Client: The target is a phage head-tail connector protein from Bacillota: MLSLDTVKEFLRIDHNEEDGYLSVLLLLAKELCENYLRISPLDDEKECIRQAQLLVISHFYERRDGTPVPSAVYRLLDAYRNEVF

The starting antibody Fv, numbered sequentially along its heavy (HC) and light (LC) chains, is: VH: QVQLVQSGAEVKKPGSSVKVSCKASGGTARYYAIGWVRQAPGQGLEWVGSVDMDNGETNYARKFQGRVTITADKSSNIAYMELTSLRFEDTAVYYCARHPGIVKTPLRPYVGFQMMVWGQGTTVTVSS VL: QSALTQPPSASGSPGQSVTISCTGTYNDVRFRYSVSWYQQHAGKVPKLMIFETNKRPSGVPDRFSGSKSGNTASLTVSGLQAEDEADYYCSSYASDSYTPVFGGGTKLTVL

Co-folded model of the target and the binder:
Amino acid sequence: MLSLDTVKEFLRIDHNEEDGYLSVLLLLAKELCENYLRISPLDDEKECIRQAQLLVISHFYERRDGTPVPSAVYRLLDAYRNEVF
Amino acid sequence: QVQLVQSGAEVKKPGSSVKVSCKASGGTARYYAIGWVRQAPGQGLEWVGSVDMDNGETNYARKFQGRVTITADKSSNIAYMELTSLRFEDTAVYYCARHPGIVKTPLRPYVGFQMMVWGQGTTVTVSS
Amino acid sequence: QSALTQPPSASGSPGQSVTISCTGTYNDVRFRYSVSWYQQHAGKVPKLMIFETNKRPSGVPDRFSGSKSGNTASLTVSGLQAEDEADYYCSSYASDSYTPVFGGGTKLTVL
């Protein structure tokens, strides 16, 4: 599972004041990826899934202006979808 | 270190309106919302609504839709809750509380409701 | 608006454990969202004791714990102390309106 601590390490946050907001962004990132892939739950142990979520979180952490998430998110999710295990 | 300070007690007549303020100070959070929770005498907690202090997005309980307006003055860090067409049953303590900010997306709004910091409460009494 | 059902009261003796339940009216996976618990002493403002179902804010003793199974969340108070006597409210997220709802509250009495 993608953890709050992992998110904070990625964003280089060293305090707890935004833990509630980051939890909201975690839910957003999870649902965005699940809706795109049409699966639930996500395979959070796959690196492309983890990185896609982190990019969504970083995007909304930095911007609230309606700008679309980076296309790299969807490229990572497509890589997962196309991968044979 | 975040503190929420609310405006003073109000006594209102049925059919009138009340506007309660909540000023946030301190803290380092970039994005947050101010929610409003009321408690009638001897009763439990009841959600009224909230406003995101950065982008002005609102969230209203269905019960209050059409009677409540919650606004943010971002420059002063003050949120306001206005409740109109007051009834006797609107007599309550009205608390403001800080919760995570609202993120609007094309899919849906995303909201957290963990309320870490509470104001002292504002007693609103509706009496004739 | 969804309702959260709590027992109206609970009690325990000092040192015992007490569990307070919070059940959604619908198995709507609304508990896929976080559940919070608030403590309110008489005449005081509410205090957040648990968020995200099982996490404690800084300063909340570890004898307060939360869990969830199906559409029922639980607050457990172990090592019960007299100061734990208060009203406890659960809160969660109504999925159909994206608003929070509170349970009706549980009065915890320490015998």

Consultant: All structures and outcomes here are computed predictions, with no experimental check.

Client: HC Y110 packs against target L27, L28 and E31 and hydrogen-bonds to E31. Would Y110E tighten or loosen the grip on the target?

Consultant: Loosen it greatly, by prediction. No reliable pose emerges. Glutamate probably suits neither the nonpolar leucines nor the like charge of E31. The starting Fv remains the working design, the one each mutation builds on.

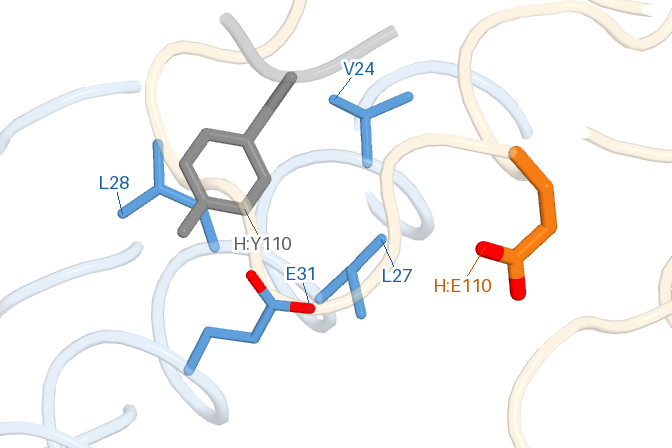
HC Y110E is laid onto the earlier pose, with the old side chain gray, the new one orange, and target V24, L27, L28 and E31 blue. These views use one predicted model apiece and draw its polar contacts as dashes; the description keeps to bonds found in a majority of the models.

Client: At that same site, would HC Y110L hurt how this binder sticks?

Consultant: Yes, it's predicted to hurt badly, and the binder cannot be placed with confidence. Leucine is hydrophobic, but presumably cannot replace tyrosine's flat ring and hydrogen bond.

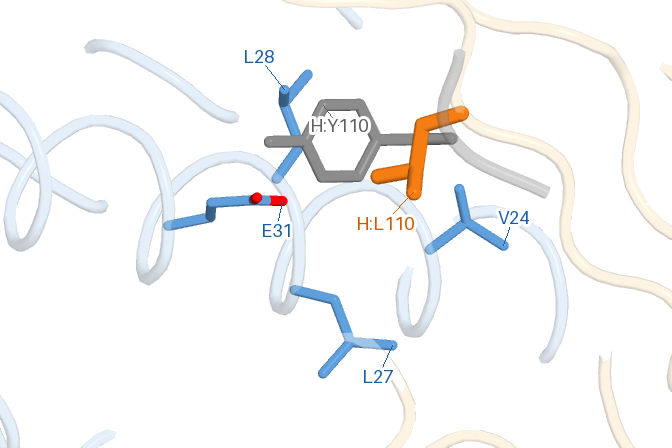
HC Y110L is shown with target V24, L27, L28 and E31.

Client: HC A29, in CDR-H1, makes a backbone hydrogen bond to target E17. How is the thermodynamic favourability of binding affected by A29K?

Consultant: It is predicted to fall steeply, despite the acidic neighbourhood. There is no trustworthy pose to inspect, but a long lysine may disturb the backbone's close approach.

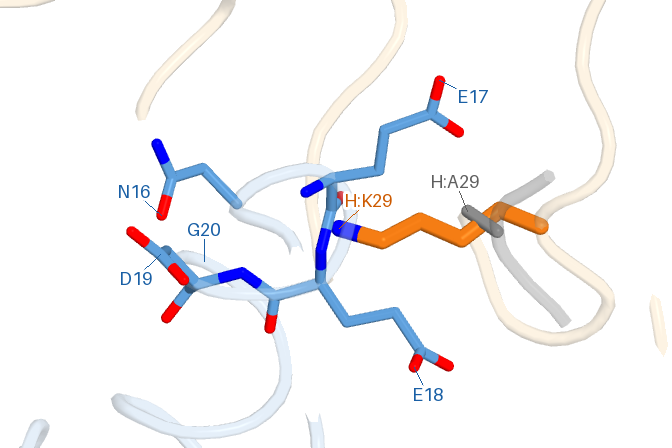
HC A29K is laid onto the earlier pose near target E17, E18 and D19.

Client: Back at the tyrosine on target L27, L28 and E31, would HC Y110H tighten or loosen the grip?

Consultant: Loosen it, in the prediction. Histidine keeps only the L28 contact, although HC A29 and Y31 pick up target E18, and HC Y31 reaches target Y61. The smaller ring seems to do just part of tyrosine's job.

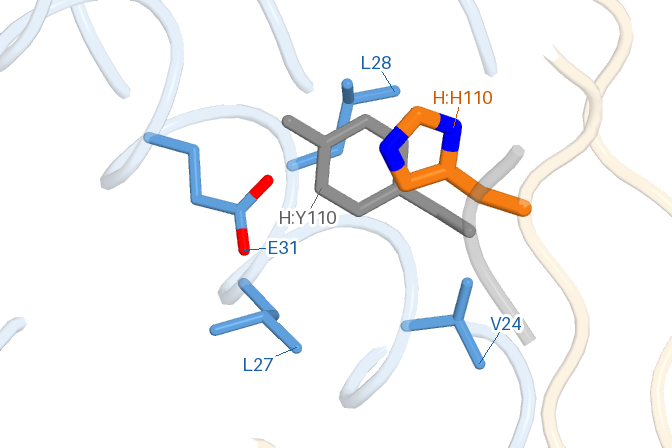
HC Y110H appears beside target V24, L27, L28 and E31.

Client: HC P109, in CDR-H3, has no consistent contact with the target. Would P109S hurt binding?

Consultant: No, it's expected to help, actually. Serine makes no lasting contact either, but HC P100 gains packing with target Y21, HC V103 with target L25, and HC R30 forms a salt bridge to target E18. Removing proline's backbone constraint may let the loop settle better. P109S enters the working design.

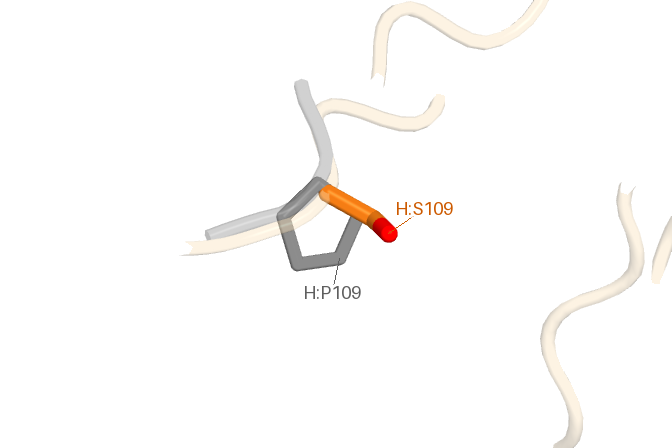
HC P109S is shown with no target residue near enough to draw.

Client: HC Y31 rests against target Y21 and R64. What does Y31G do to the favourability of binding?

Consultant: Predicted favourability drops sharply. Glycine only grazes those residues, and despite some new contacts elsewhere, HC I102 loses its backbone hydrogen bond to R64 and HC P100 leaves Y21. The ring probably fills space that supports this whole patch.

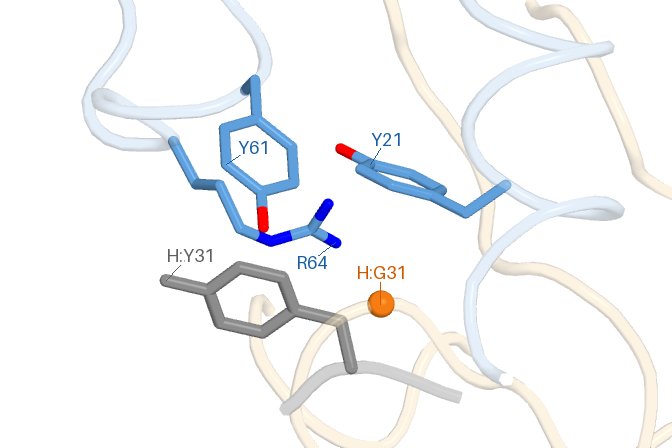
HC Y31G is drawn with target Y21, Y61 and R64.

Client: HC R108 forms a salt bridge with target E31, which HC Y110 also holds, along with the two leucines. Would R108Q/Y110H tighten or loosen the grip?

Consultant: The modelled grip is far looser, with no dependable pose. Altering both partners of E31 may remove an anchor, though R108Q's own share is not isolated.

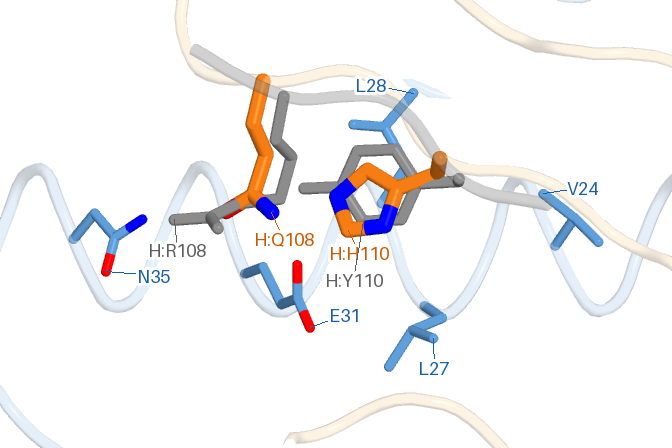
HC R108Q/Y110H is shown near target L27, L28, E31 and N35.

Client: HC T105 lies against target L28 and F60, while HC R108 pairs with target E31. Would T105P/R108K hurt how the binder sticks?

Consultant: Yes, severely, according to the prediction, which finds no convincing pose. Proline may distort the loop, or lysine may keep arginine's charge without its hydrogen-bonding geometry. Either or both could be responsible.

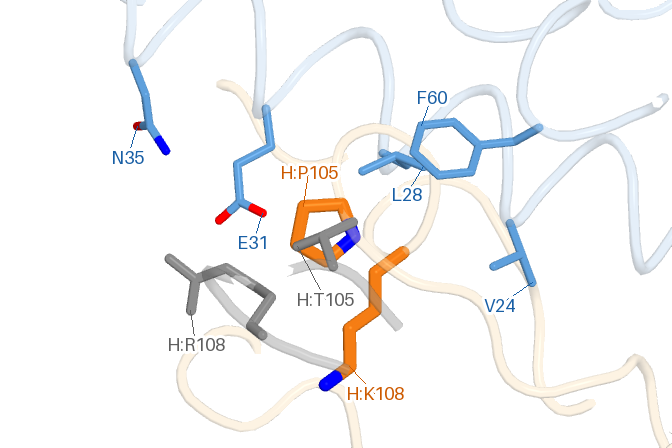
HC T105P/R108K is laid onto the earlier pose beside target L28, E31 and F60.

Client: HC P100 sits on target G20 and Y21, and the HC I102 backbone hydrogen-bonds to target R64. How is binding favourability affected by P100R/I102V?

Consultant: It is computed to go down a long way, and the pose becomes uncertain. Arginine may be too bulky for the close fit against the helix at G20, but the two effects cannot be separated.

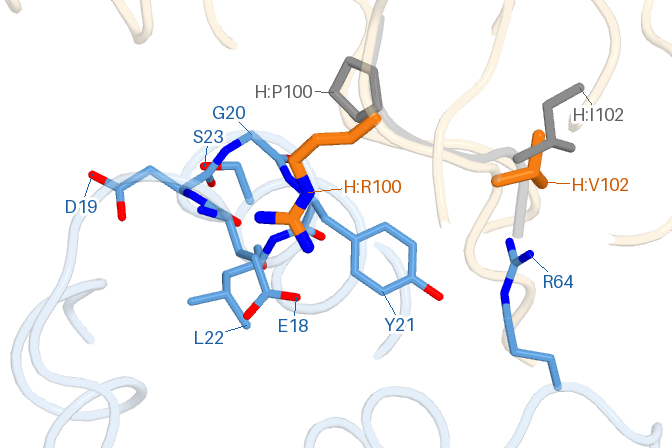
HC P100R/I102V is laid onto the earlier pose near target G20, Y21 and R64.

Client: LC Y93, in CDR-L3, contacts target L27. Would Y93F tighten or loosen the hold?

Consultant: It is expected to loosen it. Phenylalanine has no stable contact, LC Y98 also leaves L27, and HC R30 loses its bridge to target E18. The hydroxyl may help position this loop.

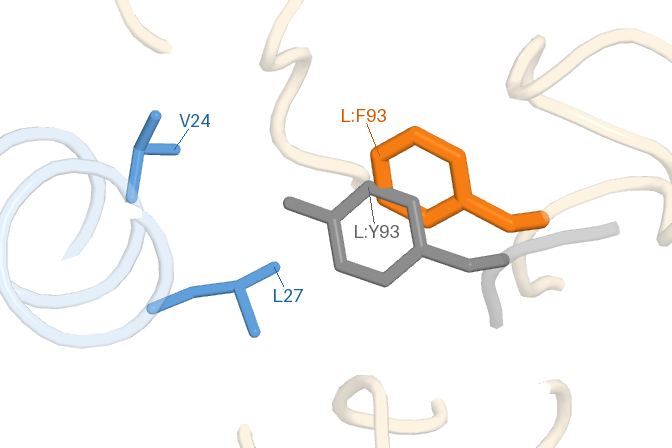
LC Y93F appears with target V24 and L27.

Client: HC G101 only brushes target Y21 and R64. Would G101I hurt binding?

Consultant: No, the prediction is that it helps. Isoleucine packs against both, plausibly filling a gap beside the aromatic ring and arginine's nonpolar stem. Elsewhere, HC V2 engages target E17, HC T28 trades a hydrogen bond to E17 for one to target H15, and HC R30 gives up bonds to target E18 and Y61. G101I joins P109S in the working design.

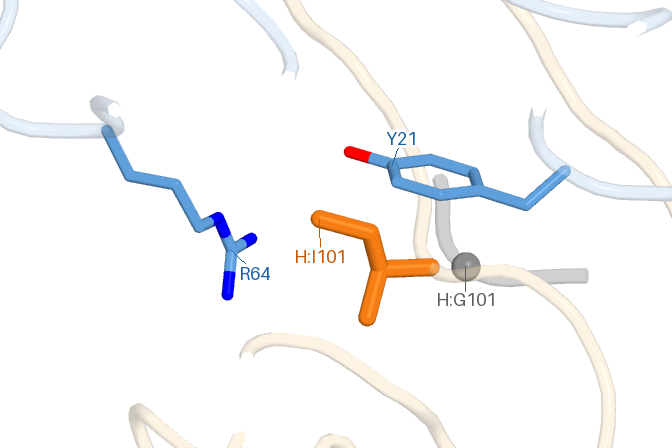
HC G101I is shown with target Y21 and R64.

Client: HC Y110 still covers target L27 and L28 and hydrogen-bonds to target E31. How does Y110F affect thermodynamic favourability?

Consultant: It goes down heavily in the prediction. The pose shifts, leaving phenylalanine on target V24 and L27, away from L28 and E31. Since only the hydroxyl is removed, its bond to E31 probably holds the ring in place. None of the replacements tried offers that combination of ring and reach.

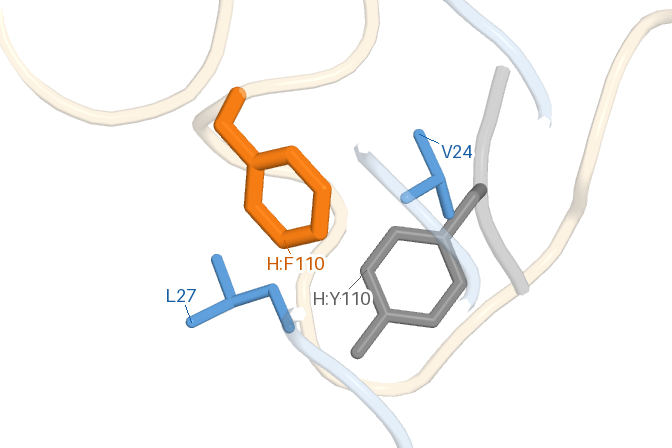
HC Y110F is shown near target V24 and L27, with the old binder laid onto the new pose.

Client: HC A29 now touches target E18, and HC Q114 touches target G20. Would A29P/Q114H tighten or loosen the grip?

Consultant: Loosen it, as modelled. Proline meets target E17 and E18, but histidine finds no regular partner. The binder shifts, gaining contacts through HC R30 while losing those of HC V2 with E17 and HC T28 with target H15. That exchange may be the cost, and either mutation could drive it.

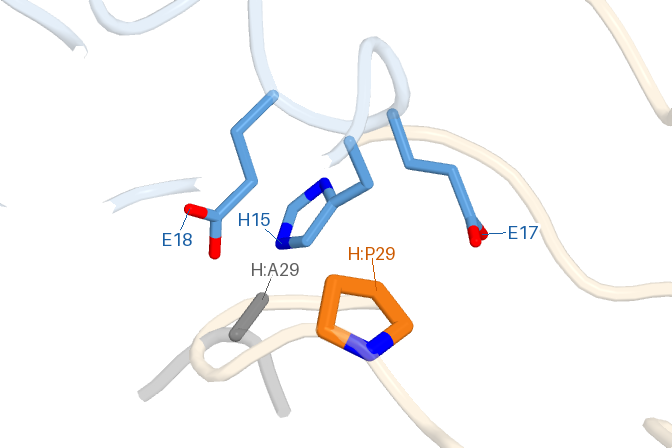
HC A29P is drawn beside target H15, E17 and E18.

Client: HC P100 packs against target G20 and Y21, while HC V111 skims target V24. Would P100V/V111L hurt how the binder sticks?

Consultant: Yes, it's predicted to hurt a great deal. Without a credible pose, contacts cannot explain why. Both designs that replace P100 fare badly, suggesting its compact, rigid ring matters, but each carries a second mutation.

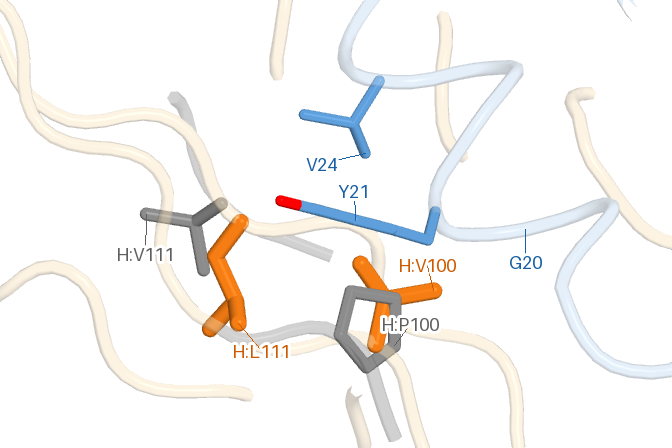
HC P100V/V111L appears with target G20, Y21 and V24.

Client: HC I102 now just grazes target R64, and LC K55 hardly reaches target S23. How is binding favourability affected by HC I102T/LC K55F?

Consultant: It is predicted to go up. Threonine still only grazes R64, and phenylalanine lightly meets target L4. HC Q114 gains a hydrogen bond to S23, while HC V103 leaves target L25. These small changes do not clearly explain the gain, and neither mutation can take the credit alone. Both enter the working design.

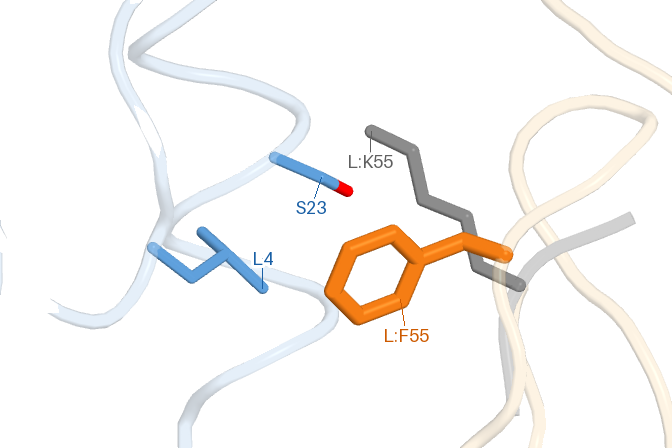
LC K55F is shown with target L4 and S23.

Client: HC R30 makes a salt bridge with target E62. Would R30D tighten or loosen the grip?

Consultant: The predicted grip loosens. Aspartate keeps no consistent contact, probably because the charge reversal turns attraction to E62 into repulsion.

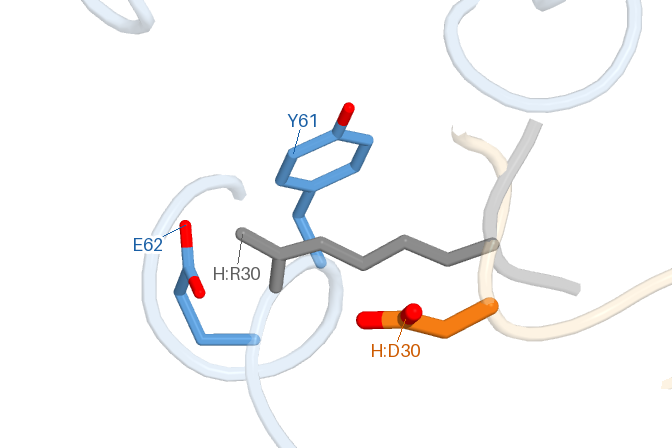
HC R30D is drawn with target Y61 and E62.

Client: HC T28 hydrogen-bonds to target H15 and, through its backbone, to target E17. Would T28H hurt binding?

Consultant: No, no real effect is expected. Histidine keeps the backbone bond and packs against both residues, perhaps offsetting the loss of the H15 hydrogen bond and of one from HC R98 to the E17 backbone. The working design keeps threonine.

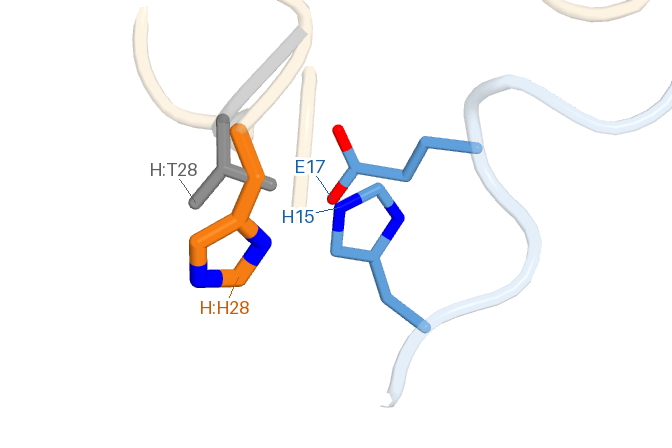
HC T28H appears beside target H15 and E17.

Client: HC D52, in CDR-H2, forms a salt bridge with target R64. How is thermodynamic favourability affected by D52E?

Consultant: It is essentially unaffected in the prediction. Glutamate preserves the bridge, while HC D54 and T102 add contacts to R64. Charge seems to matter more than length here. The working design keeps aspartate.

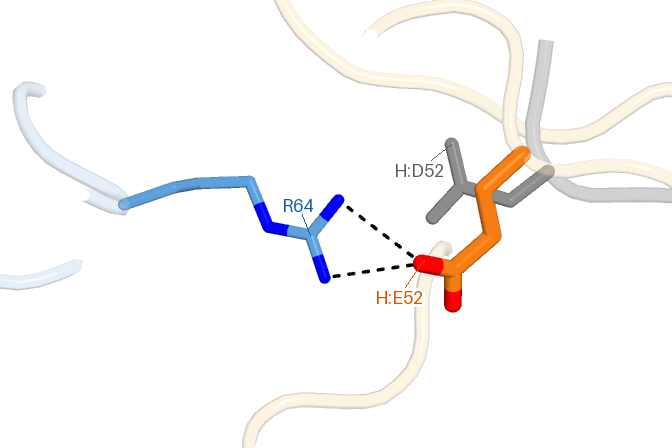
HC D52E is shown with target R64.

Client: Which design comes out best overall?

Consultant: The one with HC G101I/I102T/P109S and LC K55F, predicted to bind far better than the start: VH: QVQLVQSGAEVKKPGSSVKVSCKASGGTARYYAIGWVRQAPGQGLEWVGSVDMDNGETNYARKFQGRVTITADKSSNIAYMELTSLRFEDTAVYYCARHPITVKTPLRSYVGFQMMVWGQGTTVTVSS VL: QSALTQPPSASGSPGQSVTISCTGTYNDVRFRYSVSWYQQHAGKVPKLMIFETNFRPSGVPDRFSGSKSGNTASLTVSGLQAEDEADYYCSSYASDSYTPVFGGGTKLTVL

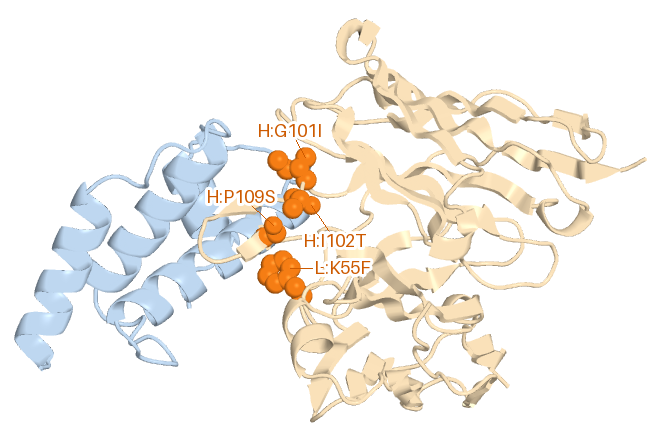
The final complex has the target in pale blue, the binder in pale orange, and side chains that differ from the start as orange spheres.

Client: So what does this target want from a binder?

Consultant: The predictions favour a CDR-H3 that covers the target's nonpolar helical surface, with polar anchors around it. The clearest preference is tyrosine at HC 110, packing against target L27 and L28 and bonding to E31, which HC R108 also holds. Target Y21 and R64 favour bulk, from isoleucine at HC 101 and tyrosine at HC 31. Compact HC P100 fits against target G20, and HC V103 and T105 cover target L28 and F60.

Charges should stay complementary, with arginine at HC 30 for target E62 and either acid at HC 52 for target R64. HC 28 accepts threonine or histidine, both preserving the backbone bond to target E17. Positions with little direct contact count too: serine at HC 109 and the HC T102/LC F55 pair are favoured.

The predictions argue against replacing HC Y110, even with phenylalanine, removing the hydroxyl of LC Y93, stripping HC 31 to glycine, reversing the charge at HC 30, or putting lysine at HC 29. Changes to HC P100, T105 and R108 also look risky, though that evidence comes only from paired mutations.